Designing a minibinder against a diphosphokinase

The target is 2-amino-4-hydroxy-6-hydroxymethyldihydropteridine diphosphokinase from Alteromonadales.

Target sequence: MAEIYISIGSNIERERHFQNGLRALIERFPDYRHSNVYESEPVGFSGRNFFNSVFAATTSLNVEQVCQILKQIEHDNGRTRGDKKFSPRTLDLDLLMYDDLICELPAQLPRDEITKNAFVLLPLSEVAAQVKHPVVGETIQTIWQNYHNPSQKLWKVEL

Starting binder sequence: MSKKEKKEKELKKEYKKFQKLYKKALKAKKKGSSKYNEILEKAYKVLRKAIRRFSKLSPESRKILRKMRKQMSEGYSLRR

Predicted structure:
């Protein structure tokens, strides 16, 4: 069994796509926890605000199988494959960690955004507080407590 | 040169690169530079690669990696 952590993001019809994505994740990974949902301003571009959260689960599936499931859920929620410049951000599902694996394929694990972006780090800290980051060697809670980036604005929302 | 010896030489090279980046990050932090997080991220990527490639090489390599990881942890503690 492996512990997995998945970032959920949406900024187009975000309530609907976020809720559909979460429902699909629960169906595929029933042994789960879910962080609070946050609204965040887009980083590095202008656009609509995102809903962001982290989904945590225990699974017997390997990394490849998990990634394939995430791609299918994204596809089912209107993410058209093959042309990213025409793909709205209806639903983004990114594998953040799979136990303590460090790899680049089939996914970048641990995902670089964990230590960079408050909209990933804060919700991850809610479901993985005592988990040590495989590269940094500190708990996610400690990394969050020392995190400071005033340019990244986010706030809790209720769905 | 054996495969093990080549990897040990590679690890020493990555260690030296990491030390240069880590020291540069500490200088940026001391100056209040906005580049602290960017430089720390570069050091992170060196450490990530080194752990992936060399963690099973030898007890010596694991000792070097633990030192780099301790420094990385200290760098993340200073991000405030």

All structures and binding outcomes here come from computer prediction, not from measurement.

1. What do I51M in binder helix 2 and S77Y in helix 3 do together? Predicted affinity is much lower, so the starting design remains the parent sequence, the one the next step builds on. Binder I51 rests against target I102 and V135, while S77 only grazes target E138 and N146. The variant has no reliable placement on the target. A poorer hydrophobic fit at 51 or crowding at 77 could be responsible.

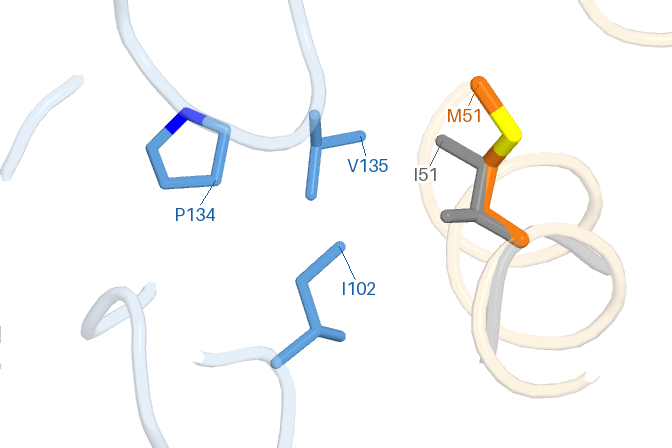
I51M overlaid on the parent pose, with the old side chain gray, the new one orange and target I102, P134 and V135 blue. The close-ups each come from a single predicted structure, whose polar contacts are dashed; the discussion ignores those that don't recur across predictions.

2. How does R69Q, in helix 3, fare alone? It underperforms badly in silico and is dropped. Binder R69 hydrogen-bonds to the backbone of target P134 and V135 and lies against V136 and G137. With the shorter, uncharged glutamine, no dependable complex emerges, which suggests that this parent sequence relies on the arginine's hold on that loop.

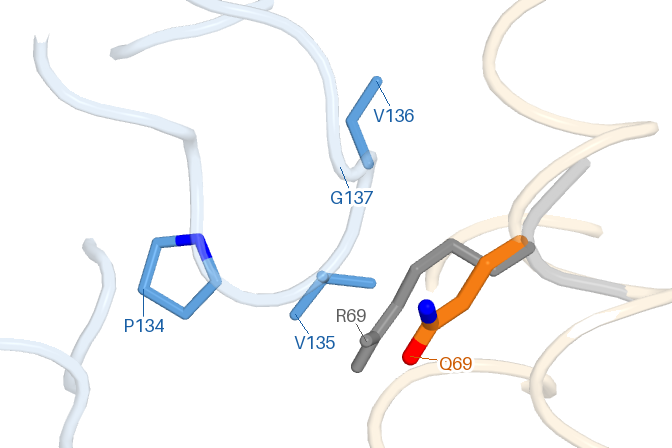
R69Q overlaid on the parent pose, beside target P134, V135, V136 and G137.

3. What about E41Q in helix 2, R69Y in helix 3 and R80K in the binder's tail? The combination is far inferior by the score and is discarded. In the parent sequence, E41 touches target K116, and R80 forms a backbone-to-backbone hydrogen bond with target N146. The variant's position is uncertain. Losing the bonds of binder R69 may matter again, but the mutations cannot be separated.

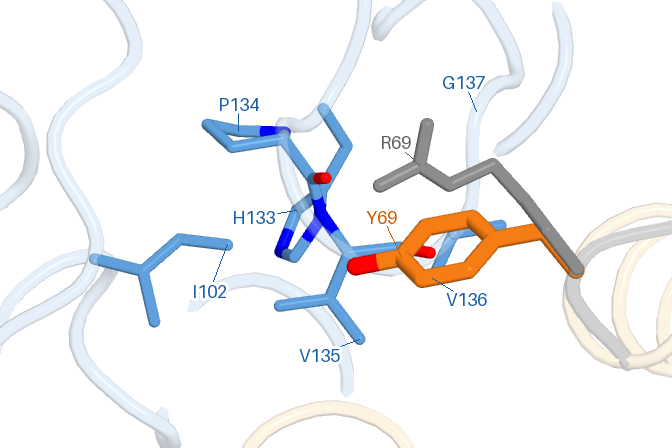
R69Y overlaid on the parent pose, with target I102 and H133 through G137.

4. How does helix 2 respond to Y44W, R48H and R52I? Predicted affinity falls steeply, and the parent sequence stays. Binder Y44 sits against target H133, V135 and V136, and binder R52 against target I102. Binder R48 forms a salt bridge with target E104 and hydrogen-bonds to the backbone of C103, L109 and P110. Histidine may be too short to take over, although the variant gives no trustworthy complex in which to check.

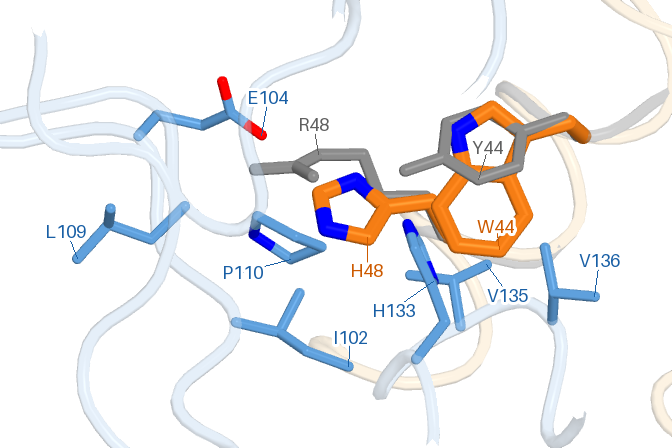
R48H and Y44W overlaid on the parent pose, near target I102, E104, H133 and V135.

5. What happens with R48W in helix 2 and Y76I in helix 3? The pair strongly underperforms in silico and is not kept. Bulky tryptophan cannot reproduce the salt bridge of binder R48, and isoleucine removes the ring that binder Y76 lays against target T115 and V136. The variant cannot be placed with confidence, and neither mutation can be blamed alone.

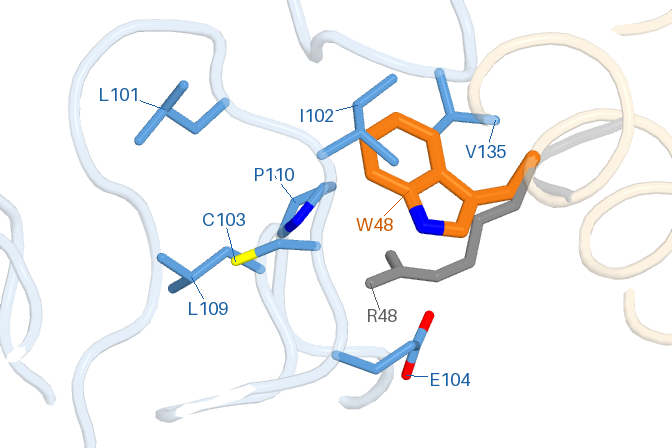
R48W overlaid on the parent pose, among target I102, C103, E104, L109 and P110.

6. Does R79Q, in the tail, change the result? Predicted affinity is essentially unchanged, and the parent sequence is retained. Binder R79 hydrogen-bonds to the backbone of target T115 and leans on Y147, whereas glutamine merely brushes target N146 and H148. Elsewhere, binder R52 gains contact with target E104, and binder R69 loses target G137. The arginine at 79 appears dispensable here.

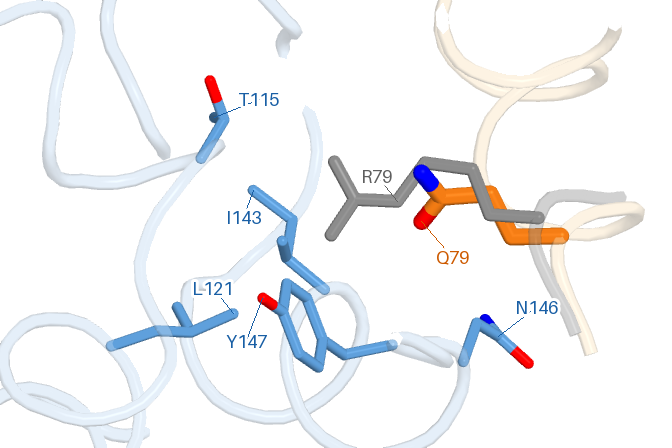
R79Q near target T115, N146 and Y147.

7. What follows from R52Y in helix 2 with R80H in the tail? This variant is inferior by the score and is set aside. The tyrosine extends contact from target I102 to C103 and E104, but the histidine lacks the backbone bond to target N146. Binder R48 gains a salt bridge with target D112 while losing its bonds to the backbone of C103 and L109. The lost hydrogen bonds may outweigh the added contacts.

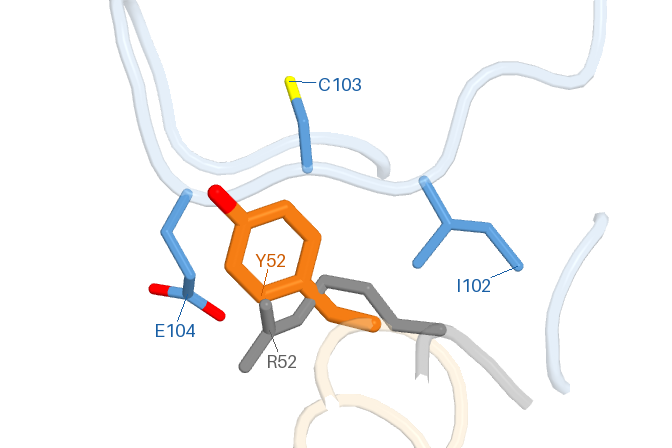
R52Y beside target I102, C103 and E104.

8. How do Y44E, L47V and R48W, all in helix 2, compare with the parent sequence? Their predicted affinity is far lower, so none is carried forward. All three original side chains touch target V135, and the variant finds no convincing binding mode. Introducing a charge and a shorter side chain beside that hydrophobic residue is plausibly costly, as is removing the polar bonds of binder R48.

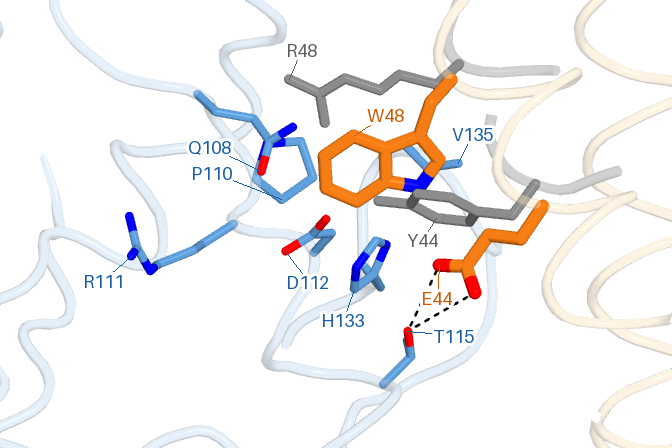
R48W and Y44E with target Q108, P110, D112, H133 and V135.

9. What does R48Y do by itself in helix 2? It outperforms in silico and becomes the parent sequence. The tyrosine keeps contact with target I102 and the bond to the C103 backbone, and replaces the salt bridge to E104 with a hydrogen bond. Binder R52 now also lies against target C103 and E104. A rigid ring with a polar tip seems to suit this partly hydrophobic loop, even without the bonds to target L109 and P110.

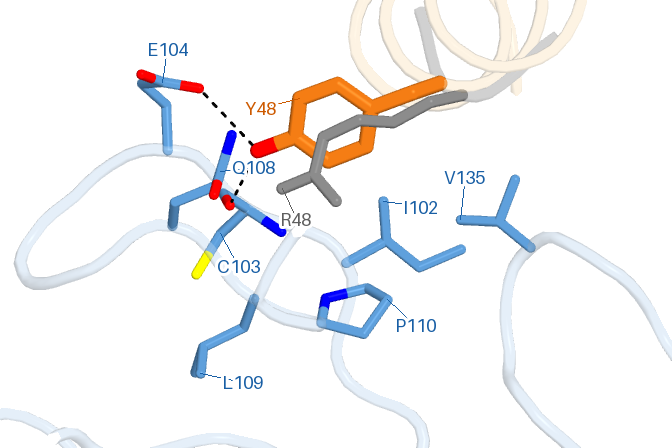
R48Y among target I102, C103, E104, L109 and V135.

10. What is the effect of E41D and R52D in helix 2 plus Y76N in helix 3? The result is far inferior by the score, and the parent sequence stands. Binder E41 and R52 form salt bridges with target K116 and E104, respectively, and binder Y76 covers target T115 and V136. No reliable complex is predicted for the variant. Aspartate at 52 could repel target E104, and the other shortened side chains may not reach their partners.

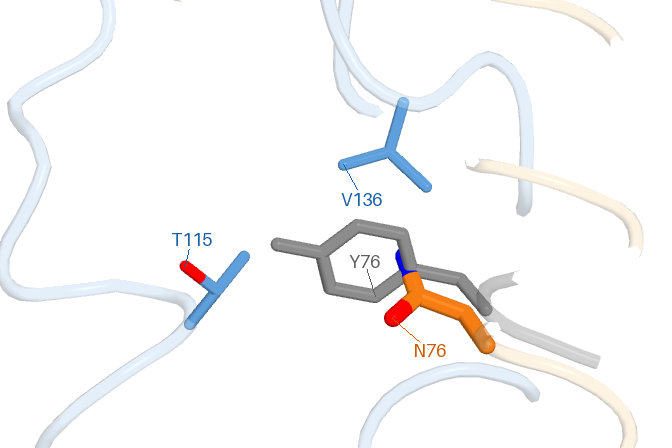
Y76N with target T115 and V136.

11. Where do R52N in helix 2, S77Q in helix 3 and R79F in the tail lead? They lead to much lower predicted affinity and are dropped. Binder R52 pairs with target E104, binder S77 hydrogen-bonds to target E138, and binder R79 bonds to the backbone of target T115. Disturbing these polar links together may explain why the variant has no well-defined placement.

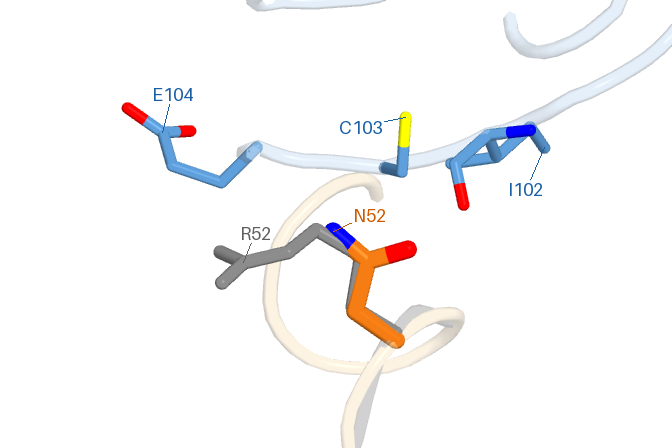
R52N overlaid on the parent pose, beside target I102, C103 and E104.

12. How does the binder take N37Q in helix 2, S77D in helix 3 and R80F in the tail? It underperforms by a wide margin in silico, leaving the parent sequence in place. Binder N37 hardly reaches target H148, while S77 and R80 hydrogen-bond to target E138 and N146, respectively. Aspartate at 77 may repel that glutamate, but the modelled complex is too uncertain to confirm it.

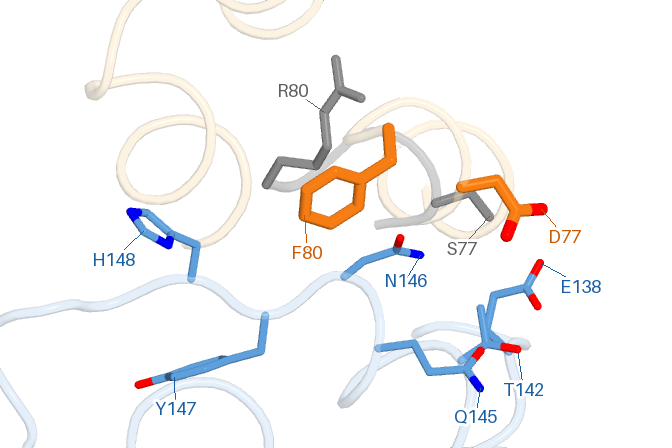
S77D and R80F with target E138, T142, N146 and H148.

13. What if the helix 2 reversion Y48R is combined with R79I in the tail? Predicted affinity is sharply lower, and neither mutation is kept. Binder R48 recovers its original contacts, but binder R52 stops resting on target C103 and E104. The isoleucine loses the bond to the target T115 backbone and only skims N146 and H148. Undoing step 9 probably contributes, and I79 may add to the loss.

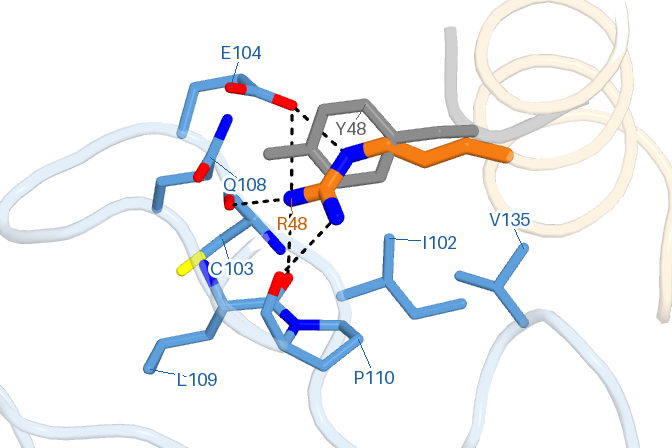
Y48R among target I102, C103, E104, L109 and P110.

14. What comes of S73M in helix 3 and R80Q in the tail? The pair is superior by the score and enters the parent sequence. Binder S73 hydrogen-bonds to target V136 and E138, whereas methionine spreads across V136, E138, I143 and N146. The glutamine gives up the backbone bond to target N146, and binder Y48 gains contact with target V135 and a bond to the L109 backbone. Fuller hydrophobic coverage is a reasonable explanation, though neither mutation is tested alone.

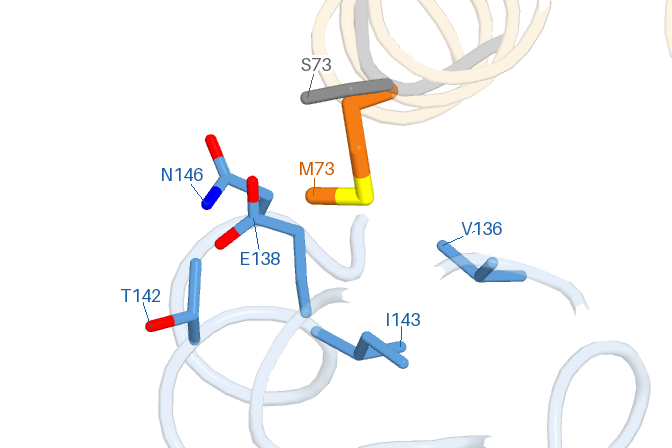
S73M, with the old binder overlaid on the new pose, near target V136, E138, I143 and N146.

15. How do M72F in helix 3 and R79Q in the tail perform? Predicted affinity is higher, and both are carried forward. Binder M72 has no lasting contact, but phenylalanine reaches target V136. Binder Q79 lets go of target T115 and Y147, while binder Y76 now bonds to the T115 backbone and meets target I143 and N146. The neutral result in step 6 hints that the new ring helps, but that step uses a different parent sequence.

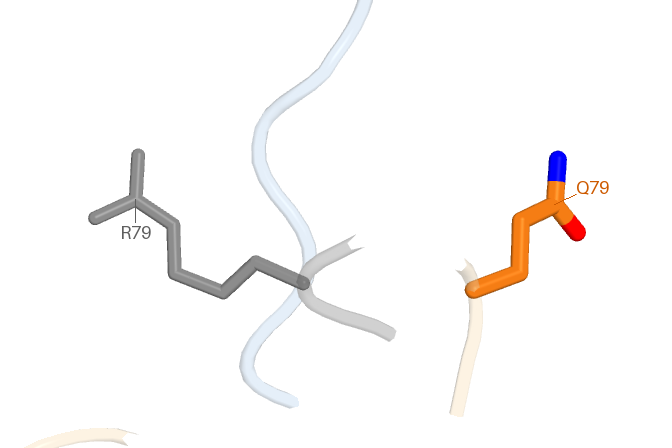
R79Q, with the old binder overlaid on the new pose and no target residue near enough to draw.

16. What results from L40Y in helix 2 with R69Q and Y76I in helix 3? The trio outperforms in silico and joins the parent sequence. Neither residue at 40 makes steady contact with the target. Binder Q69 keeps the bond to the target V135 backbone and contact with V136. Binder I76 fits against target T115, N146 and Y147, and both it and Q79 form backbone bonds with target H148. Binder F72 and Q79 also engage target T115. R69Q and Y76I feature in the losses of steps 2 and 5, so their effects may depend on their surroundings. Perhaps binder F72 and M73 now make the arginine less necessary.

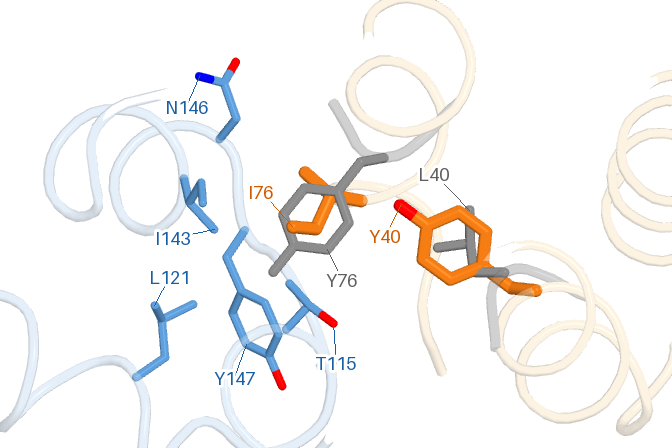
Y76I and L40Y with target T115, I143, N146 and Y147.

17. What do L47Y in helix 2 and Q80L in the tail bring? They are far inferior by the score and are rejected. Binder L47 touches target V135, and the backbone of binder Q80 hydrogen-bonds to target S151. The variant has no dependable placement. Tyrosine may be too large for the space at 47, though the tail mutation could also contribute.

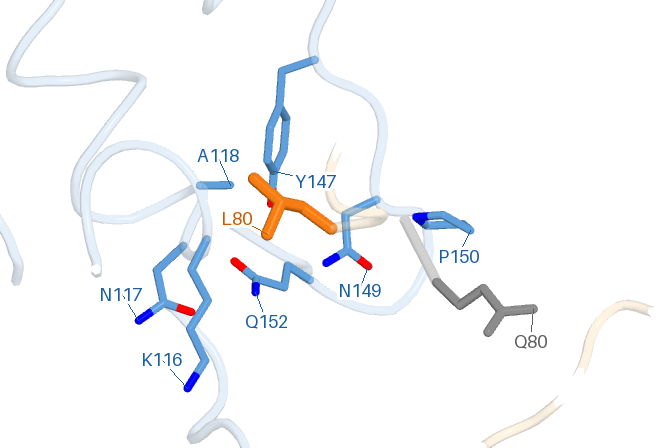
Q80L overlaid on the parent pose, near target K116, Y147, N149 and P150.

The best design comes from step 16, with far higher predicted affinity than the start. It carries L40Y, R48Y, R69Q, M72F, S73M, Y76I, R79Q and R80Q.

Final binder sequence: MSKKEKKEKELKKEYKKFQKLYKKALKAKKKGSSKYNEIYEKAYKVLYKAIRRFSKLSPESRKILRKMQKQFMEGISLQQ

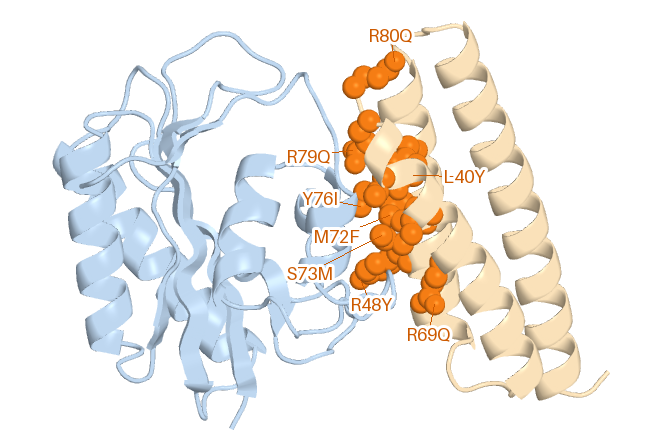
The final complex, with the target pale blue, the binder pale orange and side chains that differ from the start as orange spheres.

The predictions favor a binder that covers target I102, V135 and V136 with nonpolar surface and hydrogen-bonds to the nearby loop backbones. On binder helix 2, that means an aromatic Y44 and aliphatic L47 and I51 around target V135. Tyrosine at 48, the only gain traced to a single mutation, supplies both a ring and a hydrogen bond to the target loop at I102 to E104. Binder E41 and R52 offer charges that complement target K116 and E104.

On helix 3, the favored set is hydrophobic F72, M73 and I76, which together span target T115, V136, I143 and Y147. Binder position 69 does best with a hydrogen-bond donor for the target V135 backbone: arginine in the starting context, with glutamine acceptable in the remodelled helix. The tail accepts glutamines at 79 and 80, bonding largely through its backbone.

The predictions disfavor variants with acidic residues at binder 44, 52 or 77, replacements for L47, I51 or R52, or hydrophobic residues at 79 and 80. Each of these cautions comes from combined mutations, so none is established for a single position.